User: The target is a DUF4864 domain-containing protein from Rhodobacterales.

Target sequence: MRFLKILAIVAVMNPLVAQAQVGDQARAYGALERTVLGQMEAFRDGDLTAAFEFASDDIQRYFGSPEVFGMMVARGFSMVVDPEDVTFLDNRPEGRSVWQKVLVKSKSGESFVLDYELVPDSEGWKINAVLPVPASGLSA

Starting minibinder: MEELRKKYEKLIEEAKKILKDFDYSEFQLYHYAQDYVKRKLKAGEEIDVEEFVKAFKKYMEEVEKSQ

Co-folded model of the target and the binder:
Amino acid sequence: MRFLKILAIVAVMNPLVAQAQVGDQARAYGALERTVLGQMEAFRDGDLTAAFEFASDDIQRYFGSPEVFGMMVARGFSMVVDPEDVTFLDNRPEGRSVWQKVLVKSKSGESFVLDYELVPDSEGWKINAVLPVPASGLSA
Amino acid sequence: MEELRKKYEKLIEEAKKILKDFDYSEFQLYHYAQDYVKRKLKAGEEIDVEEFVKAFKKYMEEVEKSQ
Repeated sequence: MRFLKILAIVAVMNPLVAQAQVGDQARAYGALERTVLGQMEAFRDGDLTAAFEFASDDIQRYFGSPEVFGMMVARGFSMVVDPEDVTFLDNRPEGRSVWQKVLVKSKSGESFVLDYELVPDSEGWKINAVLPVPASGLSA
Repeated sequence: MEELRKKYEKLIEEAKKILKDFDYSEFQLYHYAQDYVKRKLKAGEEIDVEEFVKAFKKYMEEVEKSQ
């Protein structure tokens, strides 16, 4: 009797249930996209320490603490704290950086295009700048 | 990095004196100033506070028109 084959079938059935419970945007995103989404998720969770860790060393030094950083983001970039929808657009390399355009829809229904500068470090990618893109720059 | 940081922090402080009556986000000013200084250093060009403030105001106006 092939008793061991029954055990293998049971192990296969568990992944479908676990996958059905994952309702996030974690599908085949690359490292750049995961960095941007990771910071947004940290903001949504109110985890300012985690959100701060996605920021580059220069940003961390300038703002000094997760609390100051979070306050300045909420005042100037509230659309990244709890976005309704996030779409990754074109990116371009510039020296060691990659500039990633991100379309963000706020819960109030407004749309913003943000140009994220991602810089490499020993832990992967960090967010070094976030700049709103005017409509004249969106066709590029 | 220390020299780059000193340059854009100095630019920000000087720009704030000119911008004091203009409605702006300090976070946006920080990012725009950092980008401006990086571009100037890459191009071997000098930093000009008046040029920066003019460009920053134009940039913010164009962003607001896009919303």

Everything said here about structures and binding comes from computational predictions, not measurements.

What does Lys38→Arg do in the binder's second helix?

Reply: Lys38 has no assignable partner, because the starting design cannot be placed reliably on the target. The mutation is predicted to make no real difference. Placement remains uncertain with arginine, and the starting design stays the parent.

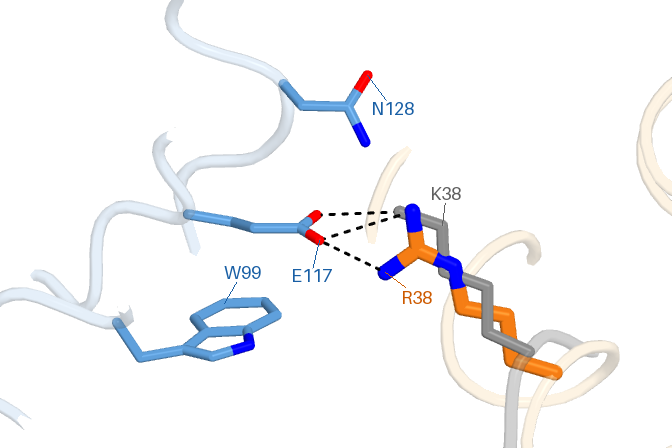
Lys38→Arg, with the old side chain in gray, the new one in orange, and target Trp99, Glu117 and Asn128 in blue. Only one of the repeated predictions is pictured each time, with dashes for its possible hydrogen bonds; the text counts only contacts that most of the models share.

User: What about Tyr30→Phe/Ser66→Asn?

Reply: Neither Tyr30 in helix 2 nor Ser66 in helix 3 has trustworthy contacts. This variant is predicted to bind about as well as the parent and is set aside. It still lacks a dependable binding mode, so it says little about either position.

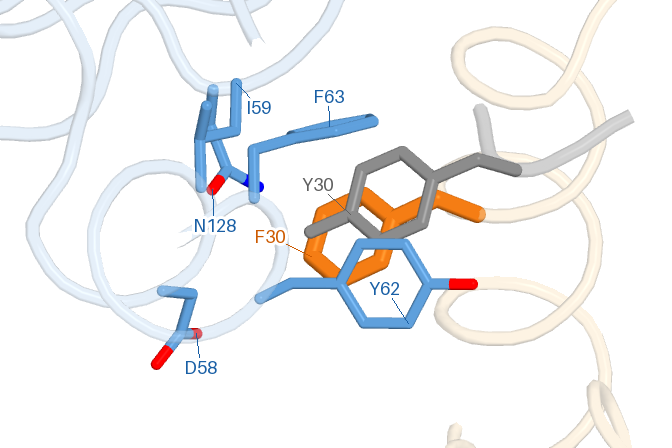
Tyr30→Phe with target Ile59, Tyr62 and Phe63.

User: And Gln28→Met?

Reply: Gln28, in helix 2, likewise has no reliable contacts. The mutation is predicted to be helpful, and this variant becomes the parent. The binder now takes a defined position, with Met28 against target Phe77. A flexible, nonpolar thioether probably suits that aromatic surface better than a polar amide does.

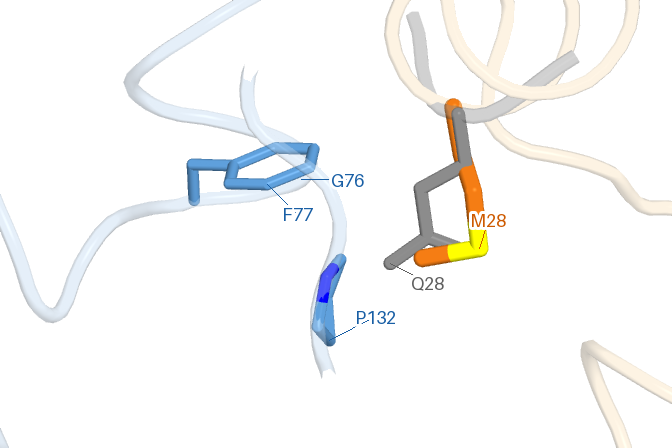
Gln28→Met with target Gly76, Phe77 and Pro132.

User: What does Lys38→Arg do in this parent?

Reply: Here Lys38 forms a salt bridge with target Glu117. Arginine is predicted to stabilize the complex and is carried forward. It keeps the bridge, perhaps with better geometry from its broad guanidinium group. That advantage apparently counts only once the binder has a settled position.

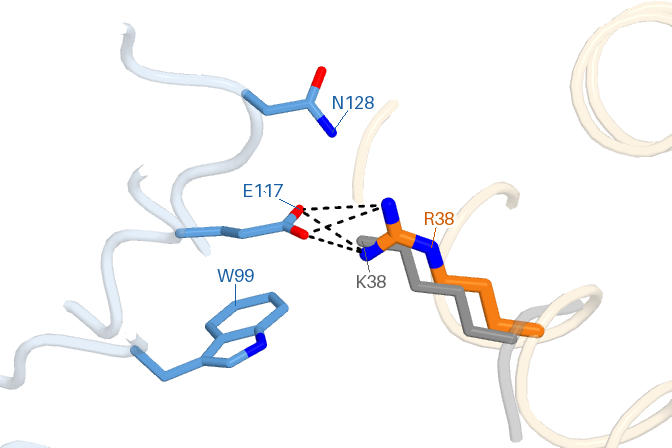
Lys38→Arg with target Trp99, Glu117 and Asn128.

User: How does Tyr30→Phe fare alone?

Reply: Tyr30 lies against target Ile59, Tyr62 and Phe63. The variant is predicted to bind far worse and is dropped. Phenylalanine touches the same residues, and binder Met28 even gains target Pro132, so the contacts do not explain the loss. The tyrosine hydroxyl seems to matter once the binder is docked.

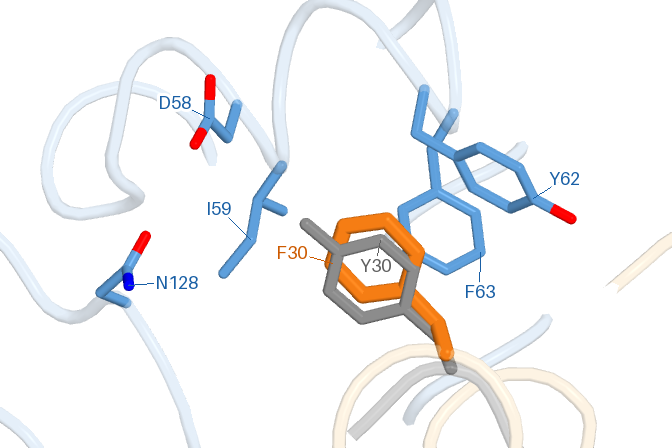
Tyr30→Phe with target Asp58, Ile59, Tyr62, Phe63 and Asn128.

User: What happens with His31→Ser?

Reply: His31, in helix 2, touches target Ile59, Ala129, Val130 and Leu131. Serine is predicted to bind better and joins the parent. It stays against Ala129 and Leu131 and hydrogen-bonds to the Val130 backbone. Binder Phe27 trades target Phe69 and Val73 for Ile59 and Val130, binder Met28 gains target Pro132, and binder Asp35 leaves target Leu131. The small side chain may let the helix settle closer to the target strand.

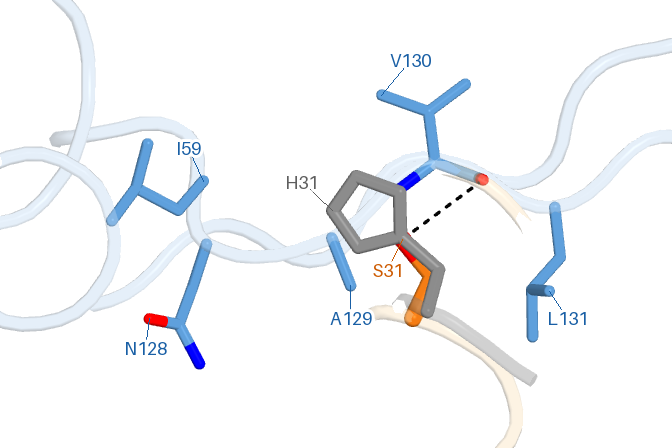
His31→Ser with target Ile59, Ala129, Val130 and Leu131.

User: And Ser66→Asn by itself?

Reply: Ser66 rests on target Pro134 and Ala135 and hydrogen-bonds to the latter's backbone. The mutation is predicted to be harmful, so serine stays. Asparagine keeps those contacts and adds a bond to the target's Val133 backbone, while binder Tyr59 gains target Pro134. The contacts leave this unexplained: an extra hydrogen bond need not be a net gain.

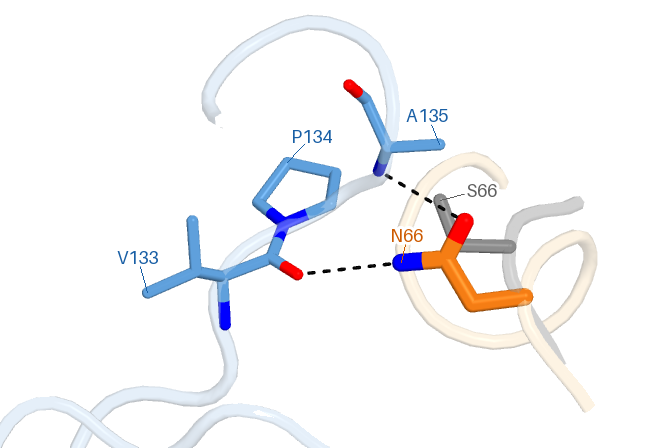
Ser66→Asn with target Val133, Pro134 and Ala135.

User: What about Ser25→Ala/Ser31→Asn?

Reply: Ser25, in a loop, grazes target Gly76 and Phe77, while Ser31 holds the target strand from Ala129 to Leu131. The pair is predicted to destabilize the complex and is not kept. Ala25 has no lasting contact, and Asn31 retains the backbone bond while also packing against target Val130. Binder Phe27 shifts from target Val130 to Val73, and binder Tyr32 loses target Leu131. Extra bulk at 31 may disturb the fit, though the mutations cannot be separated.

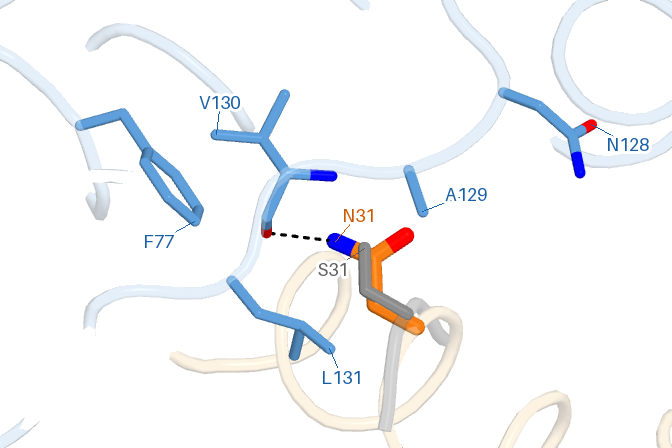
Ser31→Asn with target Ala129, Val130 and Leu131.

User: How does Glu26→Phe/Glu62→Lys turn out?

Reply: Glu26, in helix 2, hydrogen-bonds to target Tyr62 and touches Phe63 and Met72. Binder Glu62, in helix 3, meets target Pro134. Predicted binding is worse, and the parent stands. Both new residues keep the packing, but Phe26 can only lean on Tyr62, which also loses binder Ile12. Binder Gln34 gains a bond to the target's Asn128 backbone, and binder Tyr59 reaches Pro134. The losses at Tyr62 or the charge reversal could be responsible.

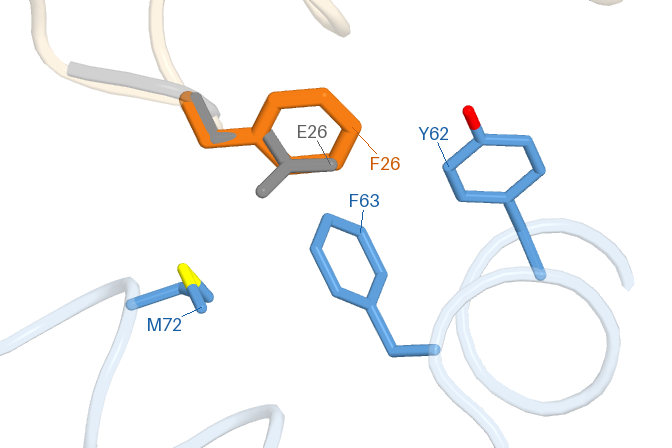
Glu26→Phe with target Tyr62, Phe63 and Met72.

User: And Tyr8→Glu/Phe27→Met?

Reply: Tyr8, in helix 1, hydrogen-bonds to target Asp58. Phe27, in helix 2, sits among target Ile59, Phe63, Phe77 and Val130. Together the mutations are predicted to be harmful and are discarded. Glu8 makes no stable contact, and Met27 loses Val130. Methionine may fill the pocket less well, or Asp58 may repel the new carboxylate.

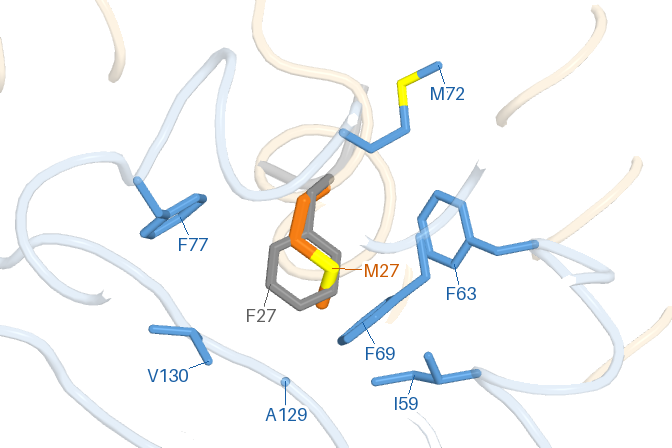
Phe27→Met with target Ile59, Phe63, Phe77 and Val130.

User: What does Glu26→Ile do?

Reply: Glu26 bonds to target Tyr62 and lies against Phe63 and Met72. Isoleucine is predicted to bind worse, so glutamate remains. The packing survives, but the hydrogen bond goes. Again binder Ile12 leaves Tyr62 and binder Gln34 bonds to the target's Asn128 backbone. The shared pattern with phenylalanine suggests that this position prefers a polar tip.

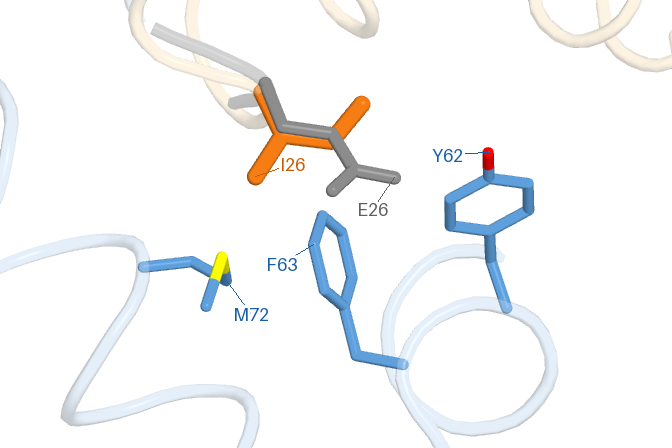
Glu26→Ile with target Tyr62, Phe63 and Met72.

User: What about Met1→Asp/Tyr8→Gln?

Reply: Met1, at the binder's N-terminus, brushes target Arg96, and Tyr8 bonds to target Asp58. The pair is predicted to stabilize the complex, giving a new parent. Neither new residue touches the target consistently, so the contacts offer no explanation. Aspartate may favor the start of helix 1, but neither mutation can be credited alone.

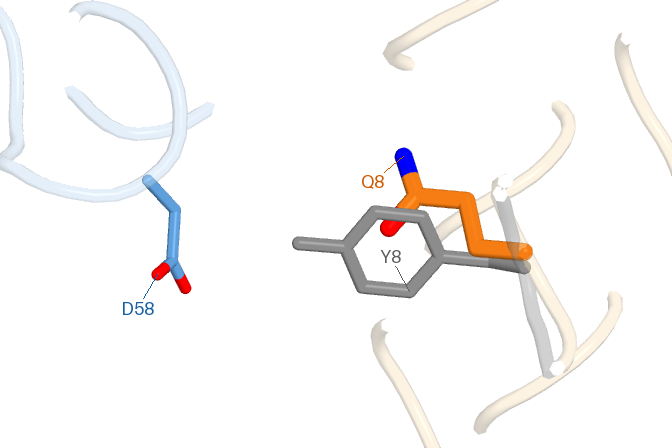
Tyr8→Gln with target Asp58.

User: How does Ser25→Lys fare?

Reply: Ser25 now skims target Met72, Gly76 and Phe77. Lysine is predicted to be harmless but no improvement, and is not adopted. It lies against target Arg75 and Gly76, while binder Arg5 gains target Arg61 and binder Phe27 gains target Phe69. Bringing positive charges together may offset the added packing.

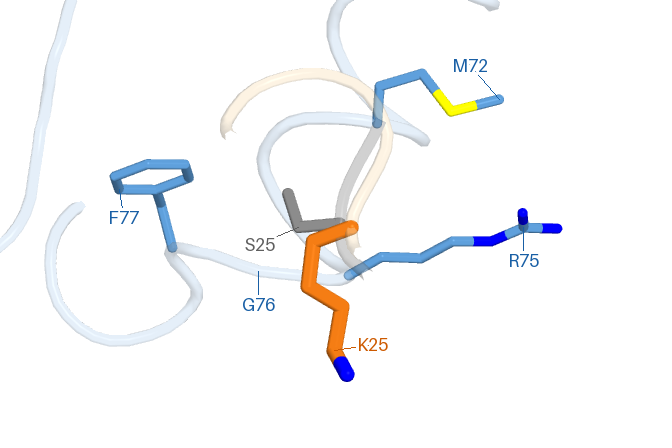
Ser25→Lys with target Met72, Arg75, Gly76 and Phe77.

User: And Glu9→Arg?

Reply: Glu9, in helix 1, rests against target Tyr62. Predicted binding is essentially unchanged, and so the parent stays. Arginine only grazes Tyr62, while binder Gln34 gains a hydrogen bond to target Glu117. These changes may be minor or may cancel.

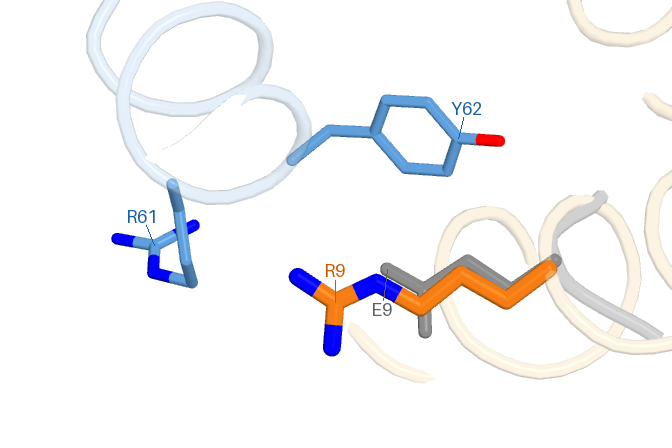
Glu9→Arg with target Arg61 and Tyr62.

User: What happens with Tyr32→Trp?

Reply: Tyr32, in helix 2, covers target Leu131. Tryptophan is predicted to destabilize the complex and is left out. It touches the same leucine and nothing new, so the larger ring may just be harder to accommodate.

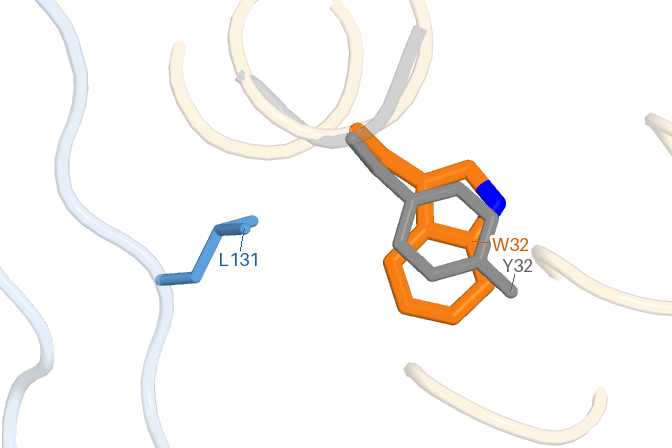
Tyr32→Trp with target Leu131.

User: What about Phe27→Val/Tyr59→Trp?

Reply: Phe27 contacts target Ile59, Phe63, Phe77 and Val130. Binder Tyr59, in helix 3, lies on target Leu131 and Pro132 and bonds to the proline's backbone. This variant is predicted to bind worse and is dropped. Val27 keeps only Phe77, picking up target Met72 and Val73, while Trp59 keeps the packing without the hydrogen bond. Either loss could account for the result.

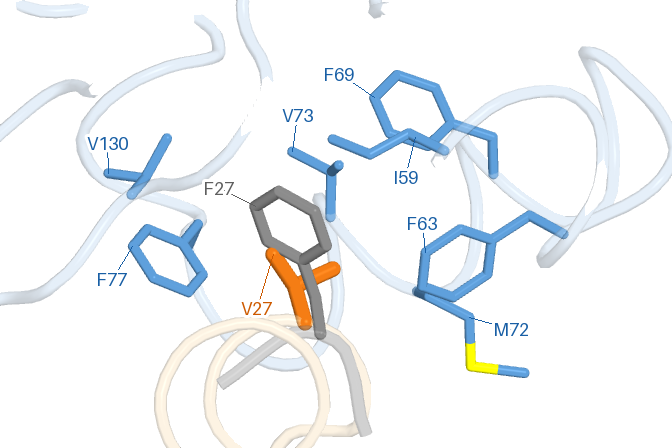
Phe27→Val with target Ile59, Phe63, Met72, Val73, Phe77 and Val130.

User: And Glu9→Lys?

Reply: Glu9 leans on target Tyr62. The mutation is predicted to be harmless, with no gain to carry forward. As with arginine, contact with Tyr62 fades and binder Gln34 bonds to target Glu117. The sign of the charge here appears to matter little.

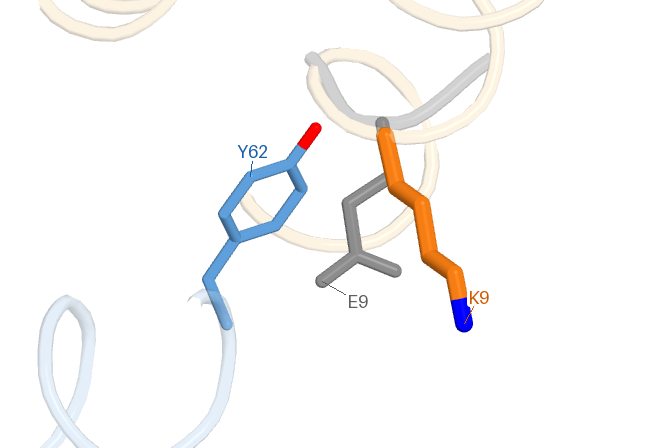
Glu9→Lys with target Tyr62.

User: How does Tyr59→Glu/Ser66→Gln turn out?

Reply: Tyr59 meets target Leu131 and Pro132, Ser66 meets target Pro134 and Ala135, and each bonds to the target backbone. The pair is predicted to be very harmful, so the parent is retained. Both bonds vanish: Glu59 hardly reaches Pro134, and Gln66 moves to target Phe112. Binder Glu62 and Val63 lose Pro134, and binder Ser31 loses target Ala129. Helix 3 probably loses its grip, which new packing by binder Phe27 and Tyr32 does not make up for. Neither mutation's share is isolated.

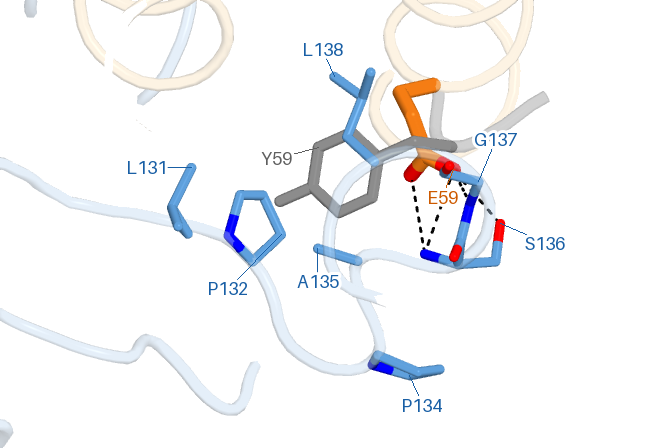
Tyr59→Glu with target Leu131, Pro132, Pro134 and Ala135.

User: Which design is best overall?

Reply: It carries Met1→Asp/Tyr8→Gln/Gln28→Met/His31→Ser/Lys38→Arg. It is predicted to bind far better than the start, with a confidently modelled interface.

Final sequence: DEELRKKQEKLIEEAKKILKDFDYSEFMLYSYAQDYVRRKLKAGEEIDVEEFVKAFKKYMEEVEKSQ

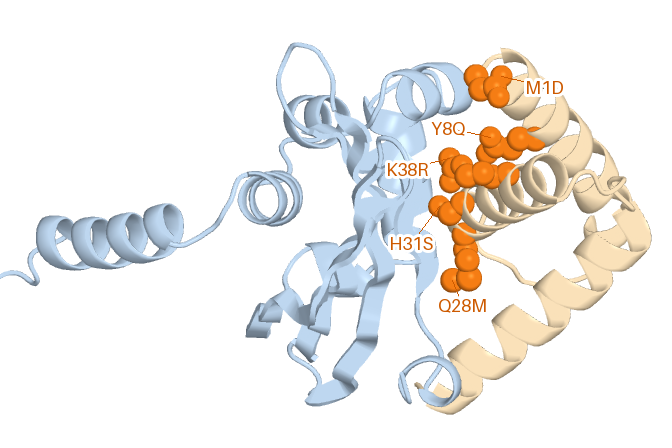
The final complex, with the target in pale blue, the binder in pale orange, and side chains that differ from the start as orange spheres.

User: What does this target want from a binder?

Reply: The predictions favor a hydrophobic face on helix 2, with aromatic Phe27 and Tyr30 and flexible Met28 covering target Ile59, Tyr62, Phe63 and Phe77. Beside them, they favor a small hydrogen-bonding serine at binder position 31 for the target's Val130 backbone, tyrosine at 32 over target Leu131, and arginine at 38 opposite target Glu117. On helix 3, they favor Tyr59 and Ser66, which pack against the target stretch from Leu131 to Ala135 and bond to its backbone.

Binder positions 9 and 25 tolerate positive charge, and the hydrogen bond from position 8 appears dispensable. Glutamate is preferred to the hydrophobic residues tried at 26, although its bond to target Tyr62 is absent from the final model.

The predictions argue against enlarging binder residues 31, 32 or 66, and against the paired mutations that replace Phe27. Their heaviest penalties fall on removing the Tyr30 hydroxyl and on replacing Tyr59 and Ser66 together.